The target is the UPF0248 protein KIH09_14650 from a Candidatus Jordarchaeia archaeon: MKNKCDRCGSTLDVQEVVEKGRSAFLCDSCRMGKRITIRDLLNEVKWDKRHNPESYSIIFIHRTDEGDTKEIPYSSITEIGSGYFTYSYMGDEATIPFHRVLLIINRKTGDILIDRRVRKKSKKEH

The starting nanobody, numbered sequentially along its chain: QVQLVESGGGLVQAEGSLRLSCLVSGDNALYLSMGWYRQAPGKQREFVARINVLDRIKYADSVRGRFTISKDNSKKTLYLQMGSLQPEDTAVYYCRLDFLLAYWGQGTQVTVSS

All structures and binding effects here are computed predictions, not laboratory measurements.

What happens when the binder takes the substitution V53Y in CDR2? The modelled interface deteriorates. Valine rests against the target's I59 and T69, with a backbone hydrogen bond to its R117, whereas the tyrosine variant cannot be placed reliably. The ring may be too bulky here, and the starting design remains the reference.

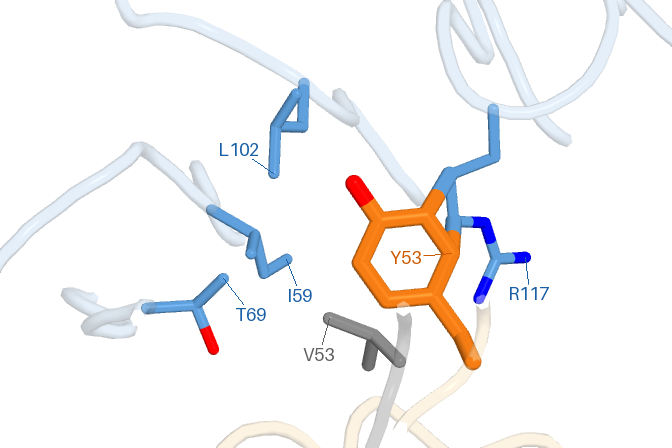
V53Y beside target residues I59, T69, L102 and R117, with the old side chain gray, the new one orange and the target's residues blue. In every panel, a dashed line is a polar contact in that particular model; the discussion ignores those that don't recur across predictions.

How does N28I/R56P/L100Y fare, with a substitution in each binding loop? It scores below the reference and is dropped. Binder N28 hydrogen-bonds to the backbone of target G110, R56 forms a salt bridge with target D68, and L100 lies against the target's E71, I72, P73, Y89 and R107. With no dependable model of the variant complex, the blame cannot be divided.

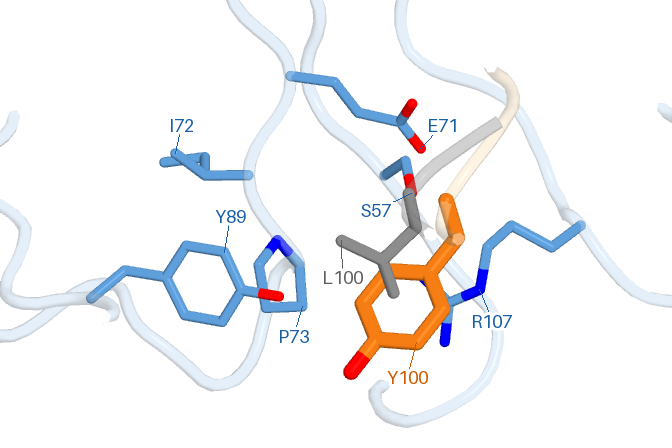
L100Y, laid onto the earlier design's pose, near target residues E71, I72, P73 and Y89.

What about L100P alone, in CDR3? It is predicted to impair binding, and its position on the target becomes uncertain. Besides its side-chain contacts, the leucine makes a backbone hydrogen bond to target E71. Proline has no amide hydrogen and restricts the backbone, either of which could disturb this arrangement. Leucine stays.

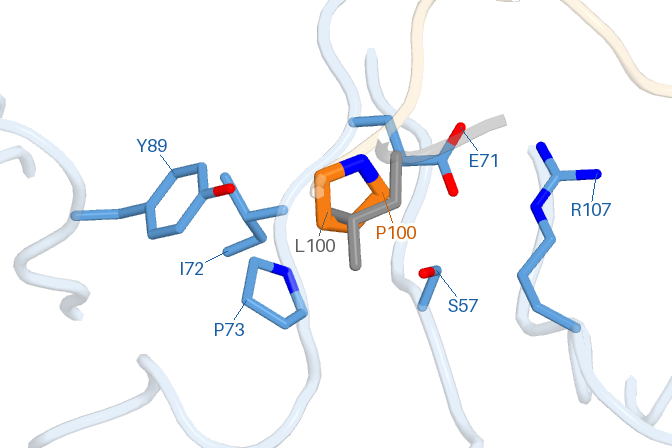
L100P with target residues E71, I72, P73, Y89 and R107.

Does S33Q in CDR1 make a difference? The modelled interface improves, and this becomes the reference. Neither serine nor glutamine touches the target consistently, so the effect is probably indirect. Elsewhere, binder V53 gains contact with target R117, and binder R56 hydrogen-bonds to the backbone of target E66.

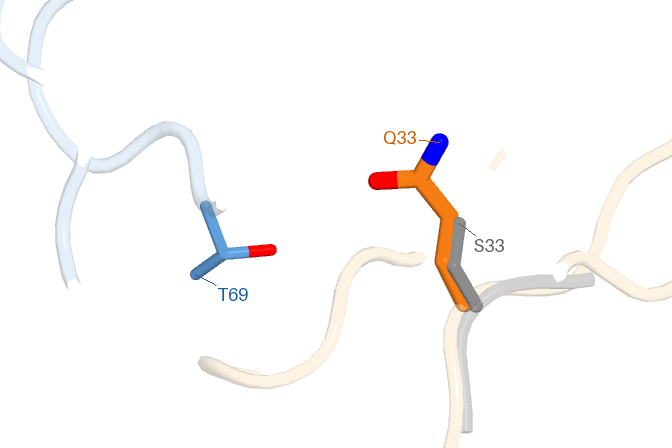
S33Q near target residue T69.

And if CDR1 also receives D27Y? Predicted binding is stronger, so the substitution is carried forward. Aspartate only grazes the target, while tyrosine lies along its T109 and G110 and hydrogen-bonds to the backbone of its R107. Binder L32 also reaches target I105. These gains apparently outweigh the loss of binder N28's hold on target G110 and I112, and of V53's new contact.

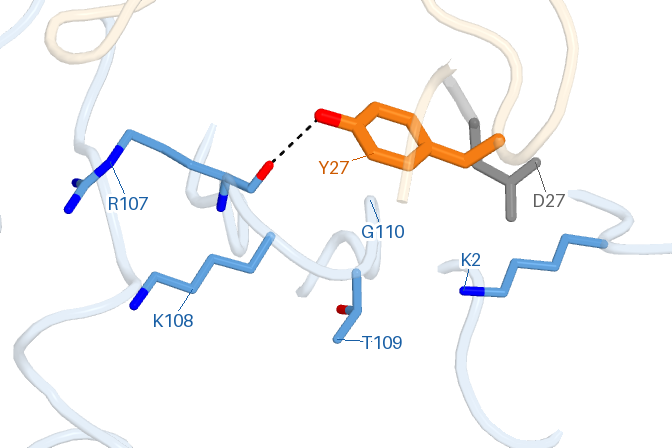
D27Y with target residues K2, R107, K108, T109 and G110.

What does Y31A/R50N/F99Q do? It scores above the reference and replaces it. Binder position 31 keeps its backbone hydrogen bond to target R117, which evidently needs no ring, and position 50 has no lasting contact either way. At binder position 99, phenylalanine touches target I105 and R107, while glutamine touches E71 and R107. A polar side chain may suit those charged neighbours, but no single substitution can claim the gain.

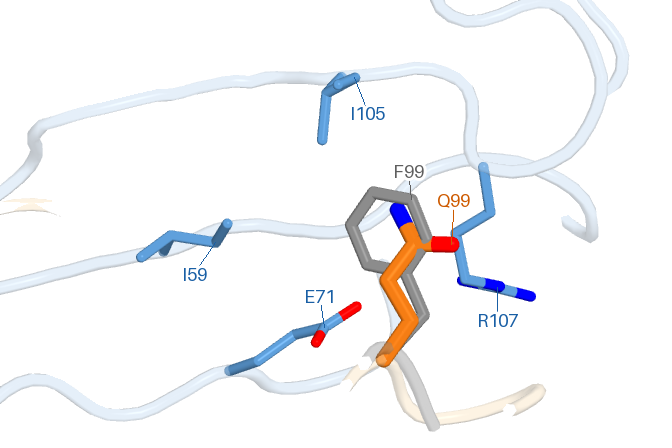
F99Q among target residues I59, E71, I105 and R107.

Where does Y27M/R56G/L101M lead? The combination is expected to hurt, and is set aside. Methionine at binder position 27 still touches target R107 and G110, but loses the tyrosine's hydrogen bond and its contact with K108 and T109. Glycine at 56 gives up contact with target G67, while position 101 merely brushes target R107 as before. The thinner contacts at 27 and 56 are plausible causes.

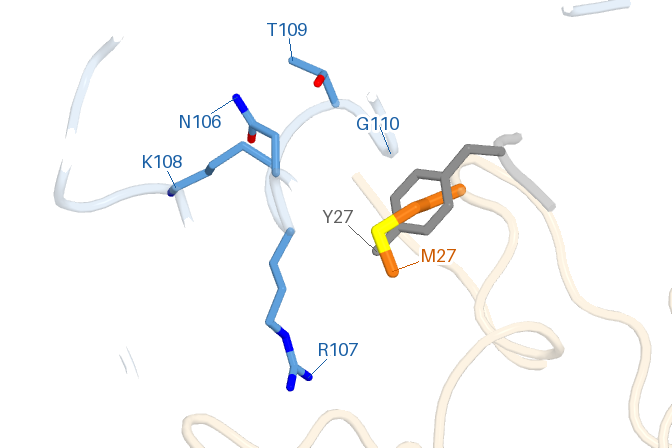
Y27M beside the target stretch from N106 to G110.

How is L101R received, at the edge of CDR3? Predicted binding is much weaker, and the reference stands. Leucine hardly reaches target R107, and arginine finds no regular partner. Yet the binder shifts, pulling its Y27 off target T109 and G110 and breaking the hydrogen bond between its A31 and target R117. The contacts at 101 do not explain the movement.

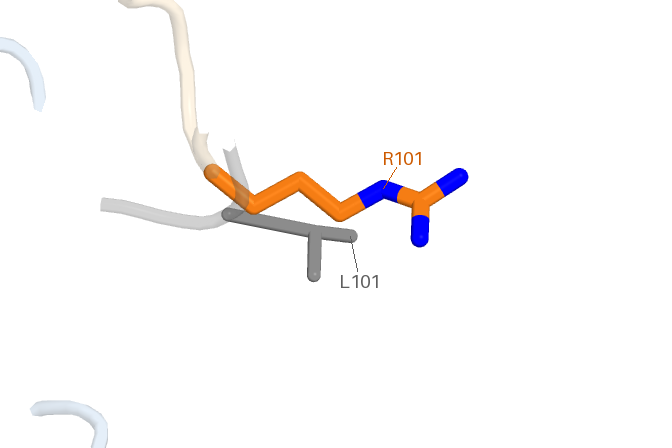
L101R, with the old binder laid onto the new pose and no target residue close enough to be drawn.

What follows from A29V in CDR1? The modelled interface deteriorates sharply, so alanine is retained. Neither side chain holds the target, but the binder moves again, and its Y27 loses target R107 and T109. Perhaps the branched valine favors a loop shape that fits poorly with that tyrosine.

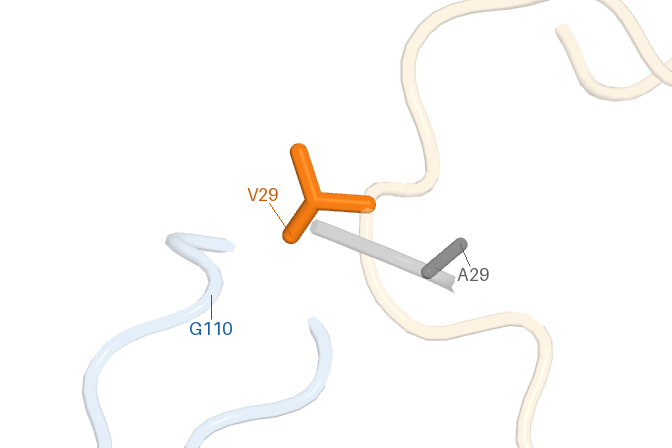
A29V near target residue G110.

Suppose both substitutions come with a return to aspartate at 27, as Y27D/A29V/L101R? This is predicted to improve binding and becomes the reference. None of the three new residues has a persistent target contact. The binder settles differently, with its N28 hydrogen-bonded to the backbone of target K108 and G110, although its A31, L32 and V53 lose target R117, I105 and I59, respectively. Two substitutions that each score far lower alone thus belong to a better combination, possibly because removing the tyrosine lets N28 take over this target loop.

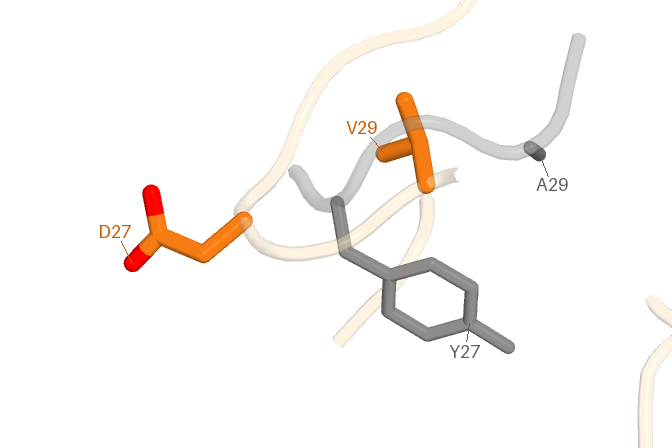
Y27D and A29V, with the old binder laid onto the new pose and no target residue near enough to be drawn.

What does N28D/V53L/L100Y make of that arrangement? It scores far below the reference, with no trustworthy placement, and is discarded. Aspartate at binder position 28 lacks the side-chain amide that can donate hydrogen bonds to the target backbone. The other substitutions enlarge binder V53, against target T69 and R117, and binder L100, against target E71, I72 and P73. Any of them could contribute.

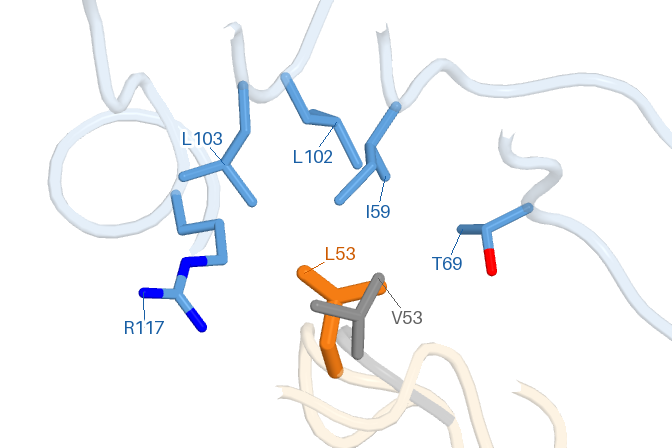
V53L with target residues I59, T69, L102, L103 and R117.

Does K58R in CDR2 matter? Predicted binding is essentially unchanged, and lysine is kept. Its salt bridge with target D68 gives way to an arginine hydrogen bond with the backbone of target E66. Meanwhile binder N52 and R56 engage D68, so the polar contacts seem simply to be redistributed.

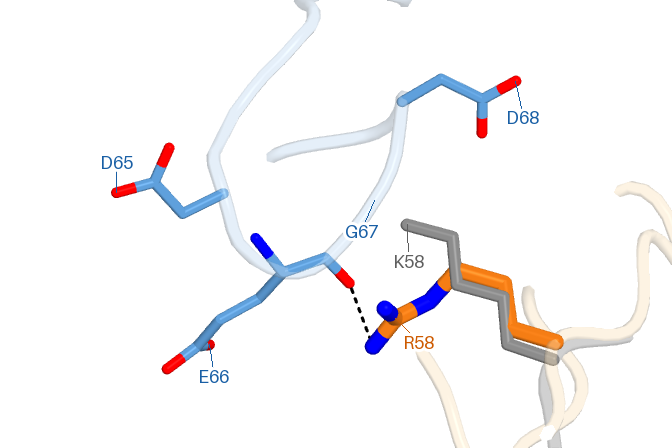
K58R beside target residues D65, E66, G67 and D68.

How does the binder respond to L32F/V53W/Q99I? The trial is expected to hurt badly, and the reference holds. Binder L32 lies along target T69, K70 and E71, V53 meets T69 and R117, and Q99 meets target R107. The variant yields no credible complex. Two large rings near target T69 may crowd the surface, though the isoleucine could also be responsible.

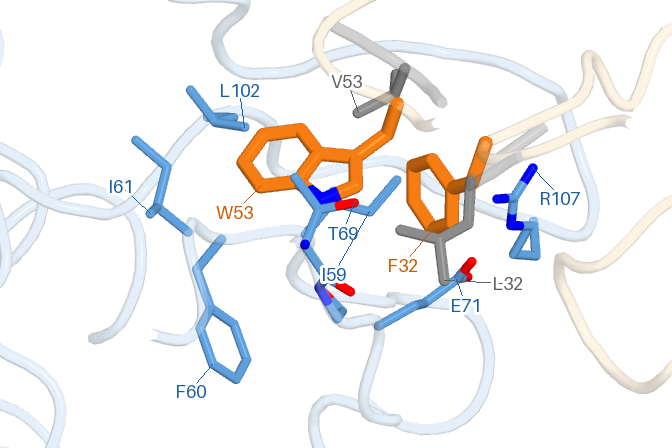
V53W and L32F, laid onto the earlier design's pose, near target residues I59, T69, K70 and E71.

What comes of L30M/N52S/D55N? Predicted binding is far weaker, so none is kept. Binder L30 sits against target L103 and I105, with a backbone hydrogen bond to R107. Binder N52 hydrogen-bonds to the backbone of target G67, and D55 pairs with target K121. The binder shifts and all three replacements lose these contacts, suggesting that similar chemistry does not guarantee the same fit.

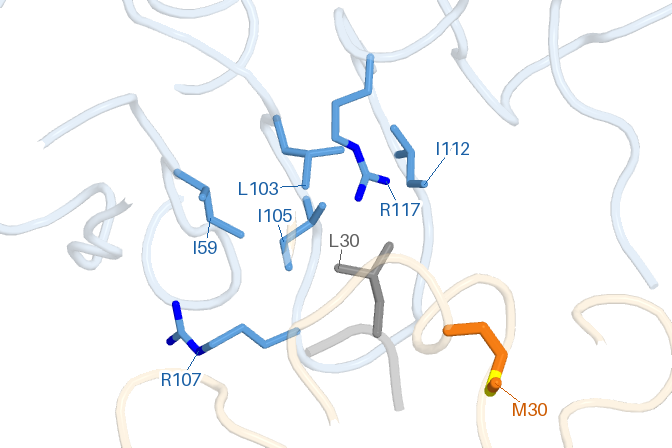
L30M with target residues L103, I105, R107 and I112.

What about L30H/L32F/D55V? The modelled interface deteriorates greatly, leaving the reference in place. Histidine at binder position 30 trades target L103 for G110 and I112, and hydrogen-bonds to the G110 backbone, a bond that binder N28 loses. Phenylalanine at 32 leaves the target strand, and valine at 55 cannot form the salt bridge with target K121. The histidine's new contacts apparently do not cover these losses.

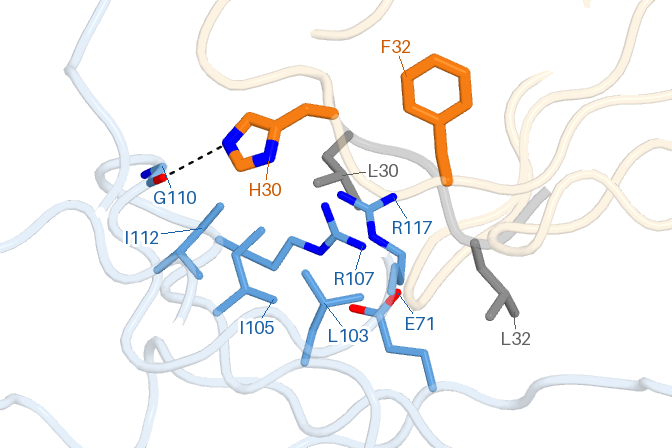
L30H and L32F with target residues E71, L103, I105, G110 and I112.

What happens with L32E by itself? It is predicted to impair binding severely and is not adopted. Glutamate gains a salt bridge with target R107 but abandons the leucine's contacts with target T69, K70 and E71. Like the phenylalanine before it, it leaves this strand, so leucine's fit there probably matters more than an added charge pair.

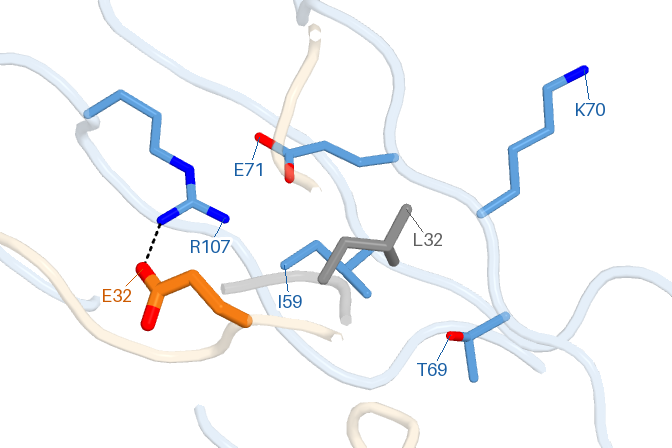
L32E with target residues T69, K70, E71 and R107.

And V53L on its own? It scores below the reference, so valine stays. Leucine keeps target T69 and R117 and adds I59, while binder L100 regains its backbone hydrogen bond to target E71. The contacts do not explain the decline, although every larger residue tried at 53 appears in a lower-scoring design, hinting at limited room.

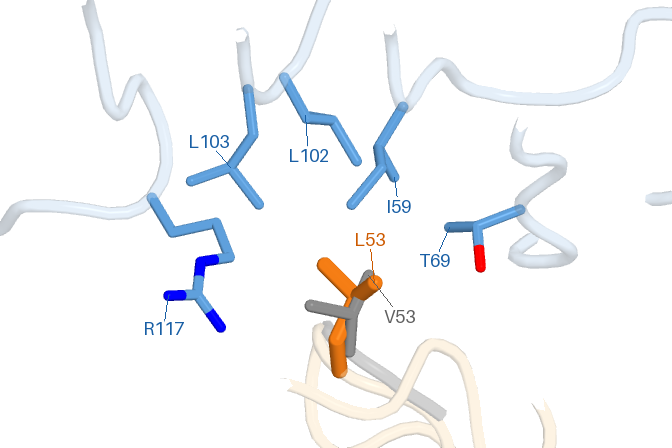
V53L among target residues I59, T69, L102, L103 and R117.

The best design is therefore the tenth trial's, carrying A29V/Y31A/S33Q/R50N/F99Q/L101R with D27 restored. Its interface is modelled with confidence, and its predicted binding is far stronger than at the start: QVQLVESGGGLVQAEGSLRLSCLVSGDNVLALQMGWYRQAPGKQREFVANINVLDRIKYADSVRGRFTISKDNSKKTLYLQMGSLQPEDTAVYYCRLDQLRAYWGQGTQVTVSS

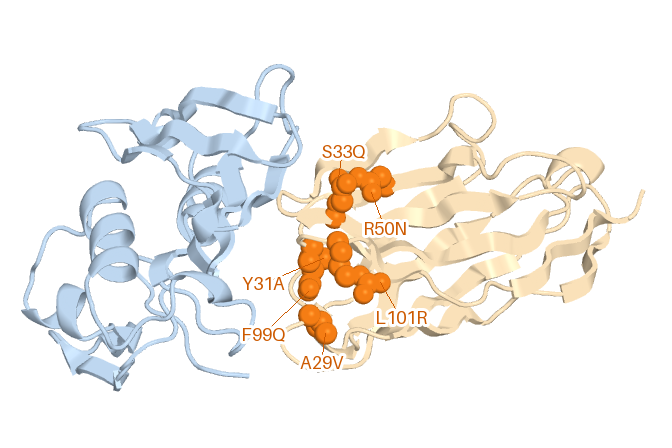
The final complex, with the target pale blue, the binder pale orange and the side chains that differ from the start as orange spheres.

The predictions favor medium-sized aliphatic side chains against this target's strands: binder L30 on target L103 and I105, L32 on T69 through E71, L54 on I61, T69 and L102, and L100 on E71 through P73, with a compact V53 beside target T69 and R117. Around them they favor polar partners: binder N28 for the backbone of target K108 and G110, N52 for the backbone of G67, Q99 beside R107, an acid at 55 for K121, and a base at 58 near D68.

They disfavor larger residues at binder position 53, glutamate at 32 and proline at 100, and, less certainly, rings at 32 or 100. Binder positions 27, 29 and 101 are best judged together, since they appear to steer the pose even without touching the target.